# Substitutions in a nanobody against a Pseudoalteromonas STAS domain

The starting design is a nanobody that lays all three CDR loops against a largely acidic face of its target, a STAS domain-containing protein from Pseudoalteromonas. All structures and binding effects here are inferred by computation, not measured.

Target sequence: MSECFKFPAELTIYEVQDVHTELIAFLAGKTEVALDLSLVEELDSAGIQLAIWLVNYCRNTGVQIGTLALSDLLTARLSLLNVALTDPTTSEP

Starting nanobody: EVQLVESGGGVVQPGRSLRLSCAASGFLFYWARMHWVRQAPGKGLEWIGNIERKGITSYNPSLKSLVTISRDDSTNTLYLQMNSLRAEDTAIYYCARSRRRGGEEIIAYWGKGTLVTVSS

Structure prediction before any mutation:
Amino acid sequence: MSECFKFPAELTIYEVQDVHTELIAFLAGKTEVALDLSLVEELDSAGIQLAIWLVNYCRNTGVQIGTLALSDLLTARLSLLNVALTDPTTSEP
Amino acid sequence: EVQLVESGGGVVQPGRSLRLSCAASGFLFYWARMHWVRQAPGKGLEWIGNIERKGITSYNPSLKSLVTISRDDSTNTLYLQMNSLRAEDTAIYYCARSRRRGGEEIIAYWGKGTLVTVSS
Repeated sequence: MSECFKFPAELTIYEVQDVHTELIAFLAGKTEVALDLSLVEELDSAGIQLAIWLVNYCRNTGVQIGTLALSDLLTARLSLLNVALTDPTTSEP
Repeated sequence: EVQLVESGGGVVQPGRSLRLSCAASGFLFYWARMHWVRQAPGKGLEWIGNIERKGITSYNPSLKSLVTISRDDSTNTLYLQMNSLRAEDTAIYYCARSRRRGGEEIIAYWGKGTLVTVSS
């Protein structure tokens, strides 16, 4: 079973530094993880940037995202910004 | 749904110690900043302190030598240890969770409270 990182309900400029620090520690030495953002209820542009960074970091370091759960809020915000977090392919530019 | 349920209150003699518990559910306790607040009869709310993840605490300066806040993330339980209790510590003790909204921290969720009576 892959380990799961669960995100706080508030993912904003006030949380992203702490969450980033914990994500780096969580990802160290792993080849596959689950990411649970399903409870995120408050989000700003810093939170979105953290989520984008995370997916790219996993892609670039070879960590497989086996499960990615998104809240309705996060799904809606990423659609508005034309961002797809669930695309594991290398077809993106 | 967020639920906070305090327990451990009751009648206790002056000079004794008491540990209150707060069972939390309906949210990710690990990420929450949790608070204890009390209200003595006929008085306003008095903030006791808070605790963040990894056990980082802050206390009301007037109370910090008398209280200790701790948390157990495996059981989603917040604790308040009170020592050398005095009659003036008689109050309803509330467990609370704050959240940040628009850069302001507010105490958004409250338990029902548990009554502590310090009496000989």

Numbering is sequential along each chain, not by antibody convention. In CDR1, Trp31 rests against target Phe5, Pro8, Val19 and Glu22 and hydrogen-bonds to the Lys6 backbone, with binder Leu28 and Tyr30 alongside. CDR2 sends Arg53 and Lys54 to the target helix carrying Asp18 and Glu22. In CDR3, Arg97, Arg99 and Arg100 pair with glutamates in the target's loops.

## Round 1: R53Y and R100L

With R53Y and R100L, predicted affinity falls, so the starting design remains the incumbent. The substitutions remove salt bridges from Arg53 to target Asp18 and Glu22, and from Arg100 to target Glu15. The variant cannot be placed reliably, leaving its new contacts unknown.

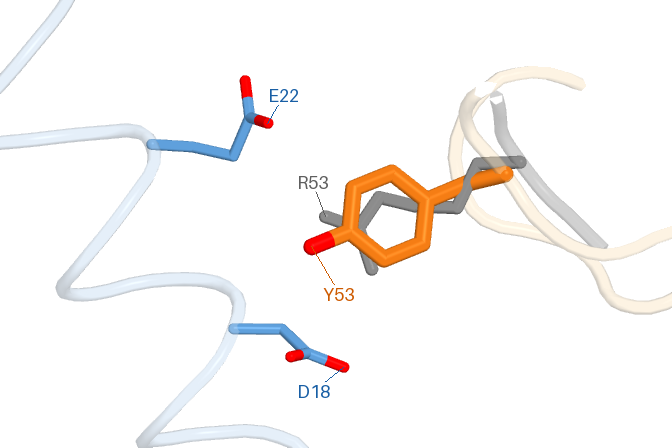
R53Y, with the old side chain gray, the new one orange, and target Asp18 and Glu22 blue. In every panel, a dashed line is a polar contact in that particular model; a bond that most other predictions lack is treated as absent in the text.

## Round 2: K54R and R101K

K54R and R101K leave predicted affinity about level and are not kept. Lys54 pairs with target Glu22, while Arg101 only grazes target Glu42. Both swaps preserve charge, which may explain the tie, although the variant's pose is uncertain.

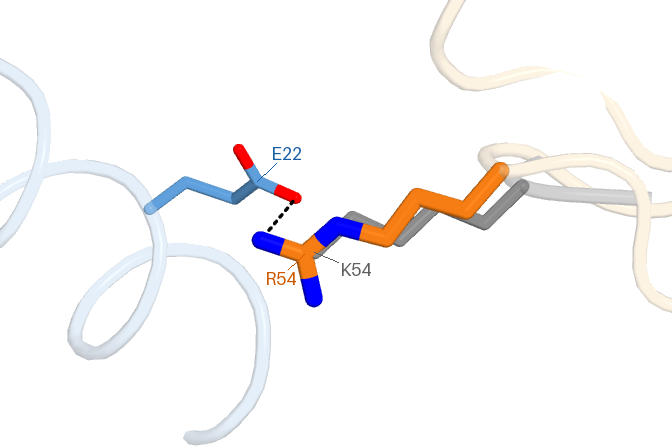
K54R beside target Glu22.

## Round 3: R53Y and R97K

Pairing R53Y with R97K makes predicted affinity rise, and this becomes the incumbent. Tyr53 trades arginine's salt bridges for packing against target Asp18 and Glu22 and a hydrogen bond to Glu22. Lys97 does not hold Arg97's bridge to target Glu10 here, and binder Arg99 loses two bridges. A ring may suit the helix, but neither substitution is tested alone.

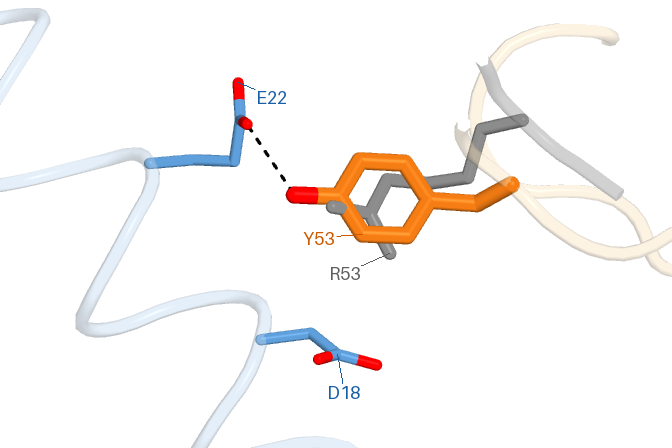
R53Y beside target Asp18 and Glu22.

## Round 4: Y53R and K54V

Y53R and K54V bring a steep fall in predicted affinity. Tyr53's ring leaves the target helix, and valine cannot replace Lys54's salt bridge to target Glu22. Either loss could matter, and no dependable pose emerges.

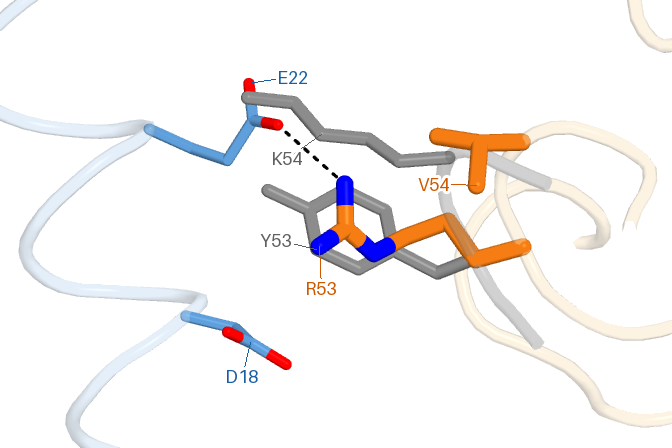
Y53R and K54V near target Asp18 and Glu22.

## Round 5: L28Y and R100H

With L28Y and R100H, predicted affinity rises sharply, and both carry forward. Tyr28 keeps leucine's contact with target Lys6 but not Leu39. His100 still lies against target Tyr14, without arginine's bridge to Glu15. These contacts alone do not explain the gain. CDR1 may sit better, since its Tyr30 gains packing against target Glu22, and its Trp31 against target Phe7 and Asp18.

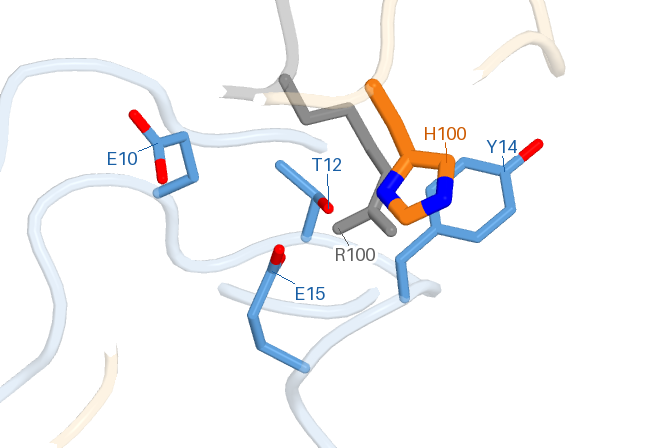
R100H among target Glu10, Thr12, Tyr14 and Glu15.

## Round 6: Y30H and K97W

Y30H and K97W make predicted affinity fall. His30 reproduces tyrosine's packing and hydrogen bond with target Glu22. Lys97, which does bridge to target Glu10 in this incumbent, becomes a tryptophan against target Ala9, and binder Arg99 loses its regained bridge to target Glu42. The lost charge pairs plausibly outweigh the new contacts.

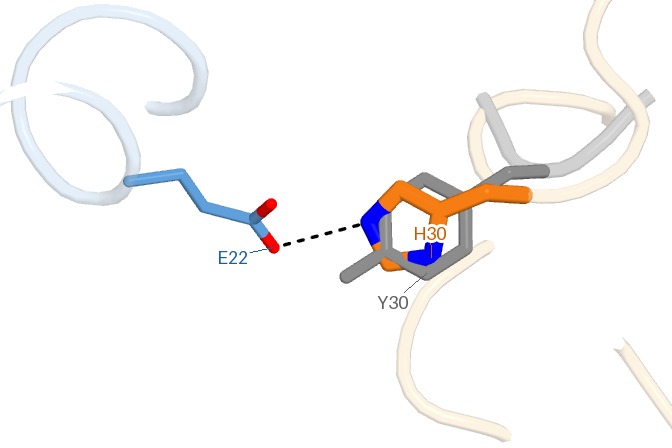
Y30H beside target Glu22.

## Round 7: F29V and R99K

F29V and R99K produce a large rise in predicted affinity and a new incumbent. Neither residue at position 29 touches the target steadily. Lys99 retains arginine's contact with target Glu10 and bridge to Glu42, and adds packing against Glu42. Elsewhere, binder Tyr28 gains a hydrogen bond to target Asp36 and contact with Leu39. Valine might let CDR1 resettle, but its share cannot be separated from lysine's.

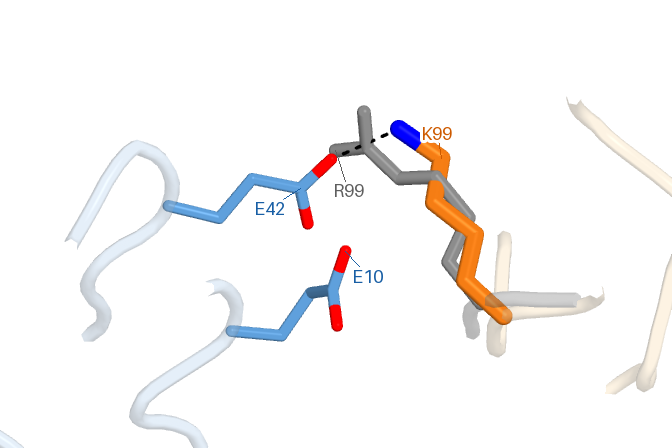
R99K with target Glu10 and Glu42.

## Round 8: Y28R and G103I

Under Y28R and G103I, predicted affinity falls steeply. Arg28 loses the hydrogen bond to target Asp36 and brings positive charge close to target Lys6, probably repelling it. Ile103 leans on target Tyr14 in place of glycine's backbone hydrogen bond.

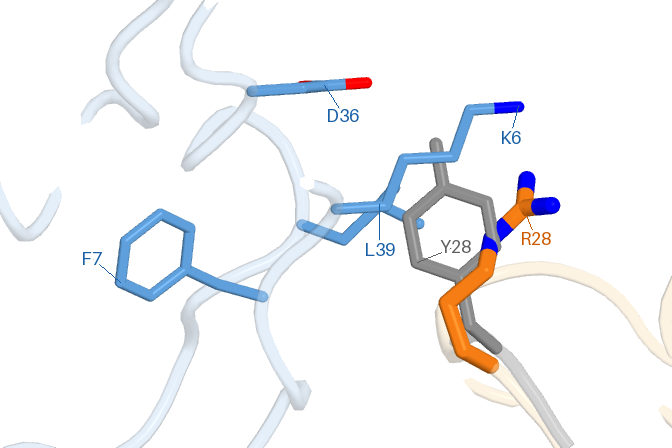
Y28R among target Lys6, Phe7, Asp36 and Leu39.

## Round 9: Y28D and W31F

Combining Y28D with W31F sends predicted affinity far down, and the pose is unresolved. Asp28 would put negative charge where tyrosine bonds to target Asp36. Phe31 is smaller than tryptophan and lacks its ring NH, the likely donor to the target's Lys6 backbone.

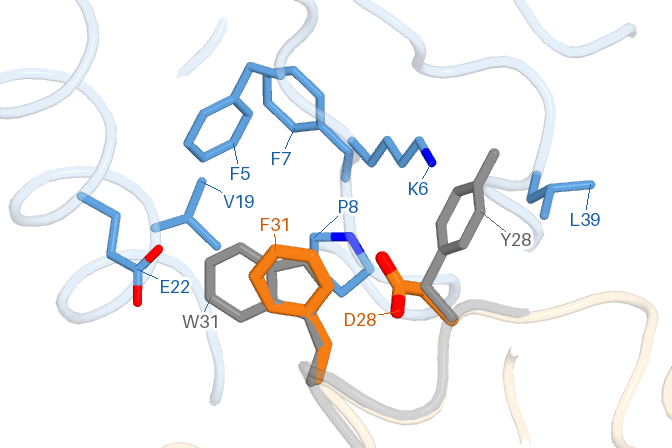
W31F and Y28D laid onto the incumbent's pose, near target Phe5, Lys6, Pro8, Val19 and Leu39.

## Round 10: Y28L and Y53R

Y28L and Y53R restore two starting residues, and predicted affinity falls. Leu28 touches target Lys6 and Leu39 but cannot hydrogen-bond to Asp36. Arg53 bridges to target Asp18 but gives up tyrosine's hold on Glu22. Together, the tyrosines seem to offer more by combining packing with hydrogen bonding.

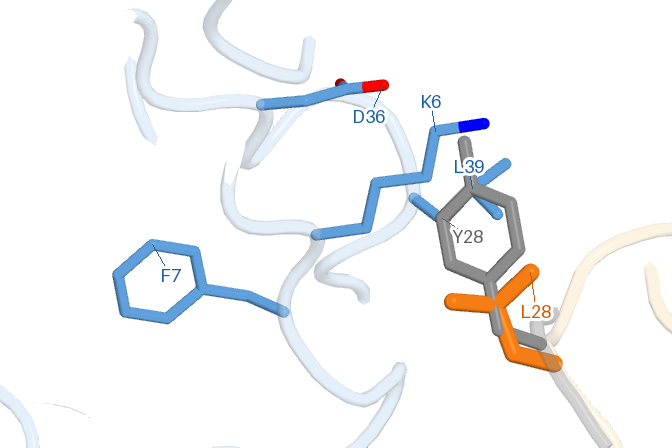
Y28L among target Lys6, Phe7, Asp36 and Leu39.

## Round 11: W31M and K99N

W31M and K99N cause a large fall in predicted affinity. Flexible Met31 probably cannot cover target Phe5, Pro8 and Val19 as tryptophan does, and neutral Asn99 cannot form a salt bridge with target Glu42. Without a trustworthy pose, this reading rests on chemistry.

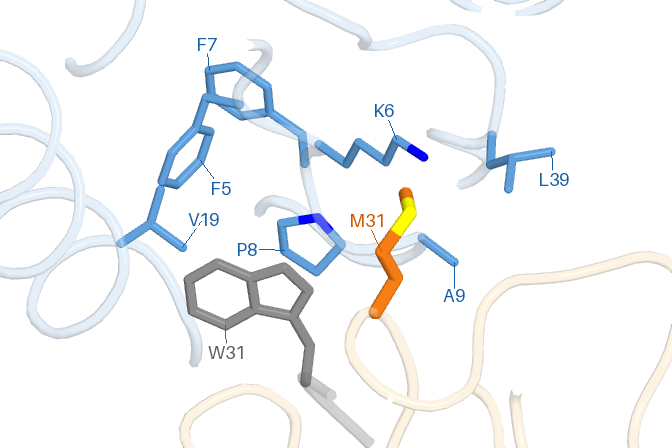
W31M near target Phe5, Lys6, Pro8 and Val19.

## Round 12: F27P and Y28P

After F27P and Y28P, predicted affinity falls sharply. Pro27 meets target Ala9 and Leu39 more closely than phenylalanine does, but Pro28 keeps only target Lys6, losing Asp36 and Leu39. Consecutive prolines may also strain CDR1.

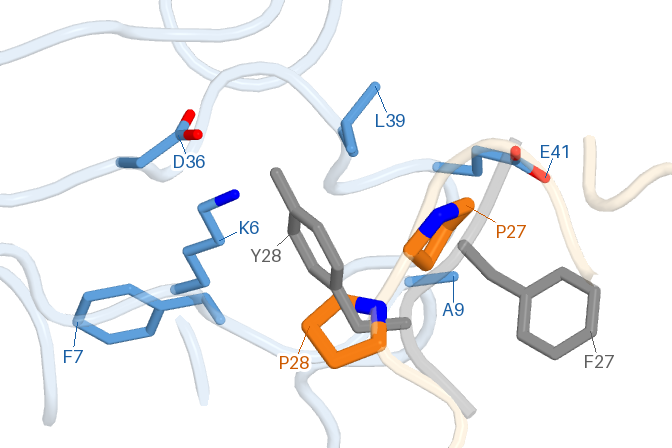
Y28P and F27P near target Lys6, Ala9, Asp36 and Leu39.

## Round 13: Y28I and Y53N

Y28I with Y53N lowers predicted affinity. Ile28 contacts target Lys6 and Leu39 without bonding to Asp36, and Asn53 appears too short to do more than brush target Asp18 and Glu22. Binder Gly103 also loses its bond to target Tyr14.

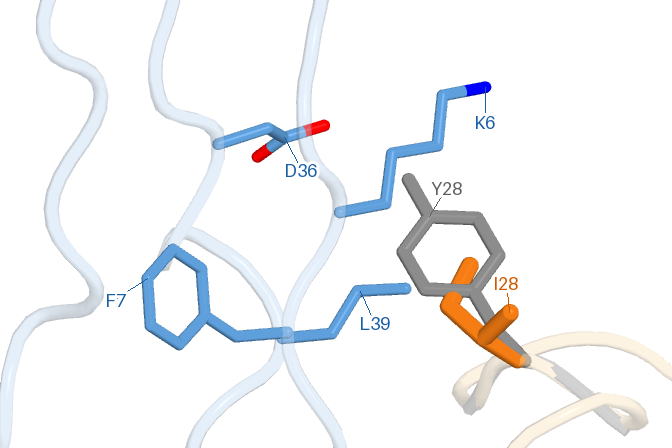
Y28I among target Lys6, Phe7, Asp36 and Leu39.

## Round 14: Y30R and G103H

With Y30R and G103H, predicted affinity falls. Arg30 replaces tyrosine's packing and hydrogen bond at target Glu22 with a salt bridge, and binder Tyr53 lets go of that glutamate. His103 only skims target Tyr14, whose hydrogen bond passes to binder Gly102. Charge pairing again seems an incomplete substitute for tyrosine.

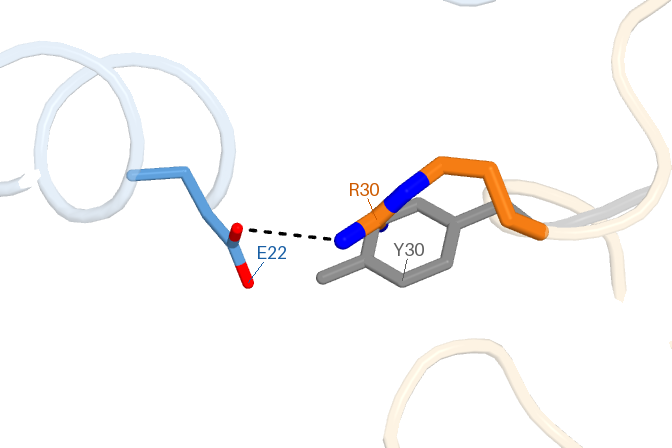
Y30R beside target Glu22.

## Round 15: F27W and Y109N

F27W and Y109N lead to a fall in predicted affinity. Trp27, like phenylalanine, hardly reaches target Ala9 and Leu39, and binder position 109 makes no lasting target contact either way. The contacts do not explain this result.

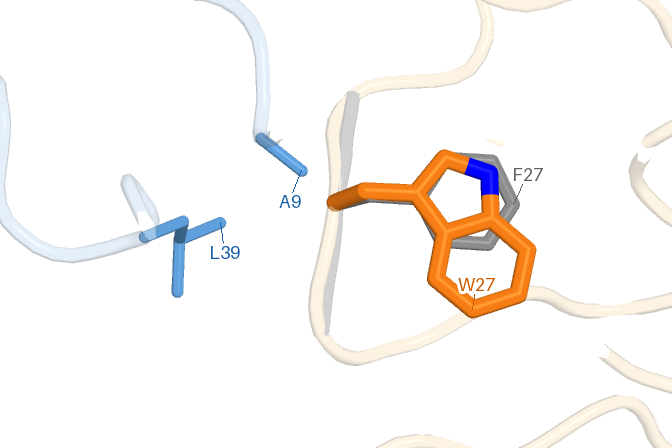
F27W near target Ala9 and Leu39.

## Round 16: Y28H and Y30L

When Y28H joins Y30L, predicted affinity falls. His28 stays against target Lys6 and Leu39 but misses Asp36. Leu30 leaves target Glu22 and merely grazes Lys6, while binder Tyr53 also loses its bond to Glu22. The missing hydrogen bonds are a likely cost.

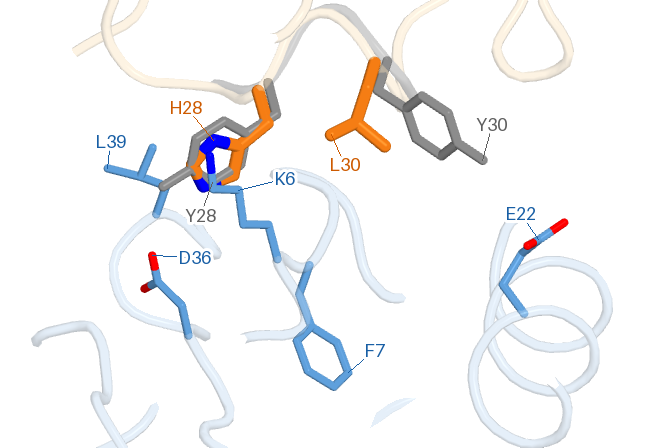
Y28H and Y30L near target Lys6, Glu22, Asp36 and Leu39.

## Round 17: Y28Q and H100Y

Y28Q and H100Y reduce predicted affinity. Tyr100 rests against target Tyr14 as histidine does, whereas Gln28 retains target Lys6 but loses Asp36 and Leu39. That points to position 28, without isolating it.

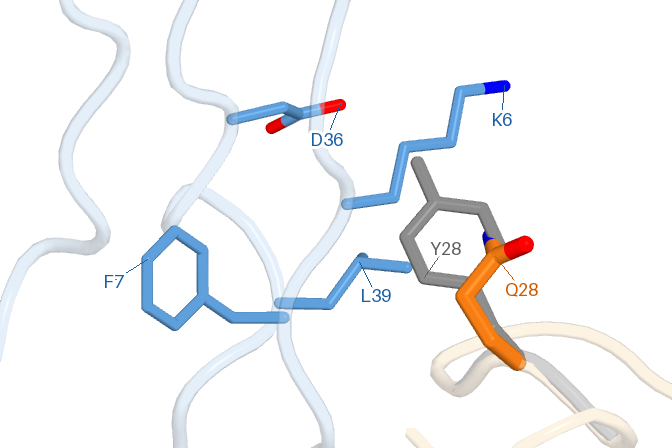
Y28Q among target Lys6, Phe7, Asp36 and Leu39.

## Round 18: K97E and H100L

With K97E and H100L, predicted affinity falls a long way. Lys97's bridge to target Glu10 and His100's packing against target Tyr14 both disappear, and neither replacement finds a stable partner. Glu97 is probably repelled by the acidic loop, and Leu100 may fit a flat ring poorly.

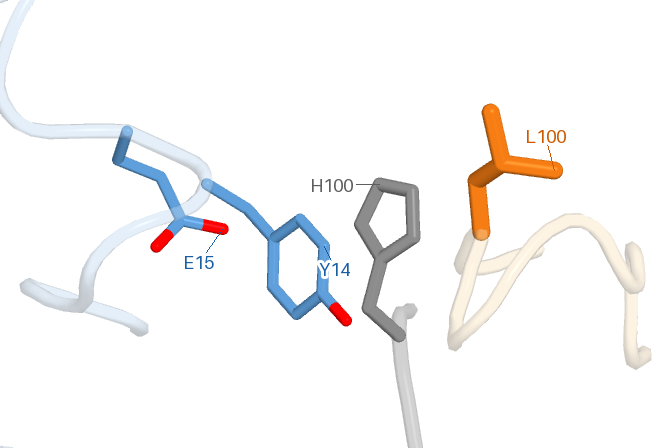
H100L near target Tyr14 and Glu15.

## Round 19: Y53N and G103P

Y53N and G103P make predicted affinity fall steeply. Asn53 again scarcely reaches target Asp18 and Glu22. Pro103 touches target Tyr14 but loses glycine's hydrogen bond, perhaps because proline stiffens the loop and has no backbone NH.

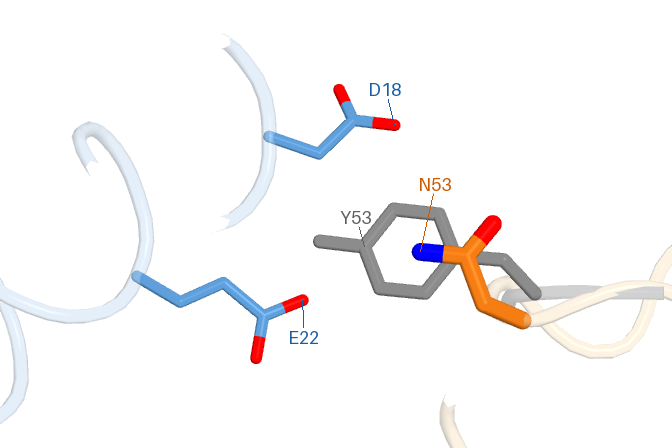
Y53N beside target Asp18 and Glu22.

## The final design: L28Y, F29V, R53Y, R97K, R99K and R100H

The best design is the incumbent from round 7, which also carries the substitutions from rounds 3 and 5. Its interface is confidently modelled, and its predicted affinity is far above the start's.

Final nanobody: EVQLVESGGGVVQPGRSLRLSCAASGFYVYWARMHWVRQAPGKGLEWIGNIEYKGITSYNPSLKSLVTISRDDSTNTLYLQMNSLRAEDTAIYYCAKSKHRGGEEIIAYWGKGTLVTVSS

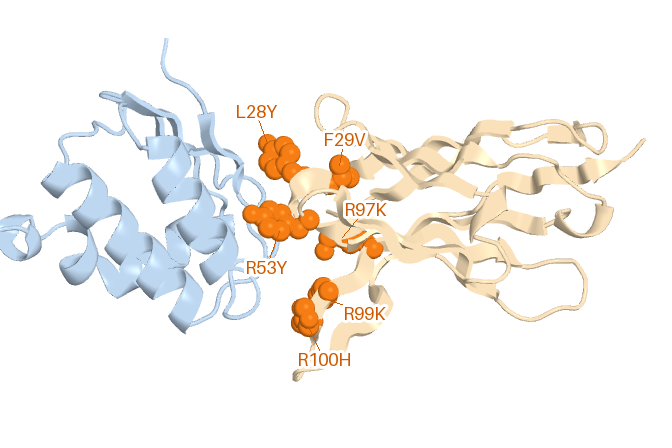
The final complex, with the target pale blue, the binder pale orange and substituted side chains as orange spheres.

## What this target wants from a binder

The predictions favor aromatic side chains that both pack and hydrogen-bond: Tyr28 at target Asp36, Tyr30 and Tyr53 at target Glu22, and Trp31 between the target's strand and helix. In CDR3 they favor Lys97 and Lys99 opposite target Glu10 and Glu42, with His100 and the Gly103 backbone at target Tyr14. Binder Val29 accompanies a large gain without steady contact. Because every substitution comes paired, these individual preferences remain inferences.

Acidic as this face is, the predictions argue against trading the binder's interface tyrosines for arginine. They also disfavor either charge at position 28, smaller side chains at 31 or 53, an acid at 97, prolines at 27 and 28, and added bulk at 103.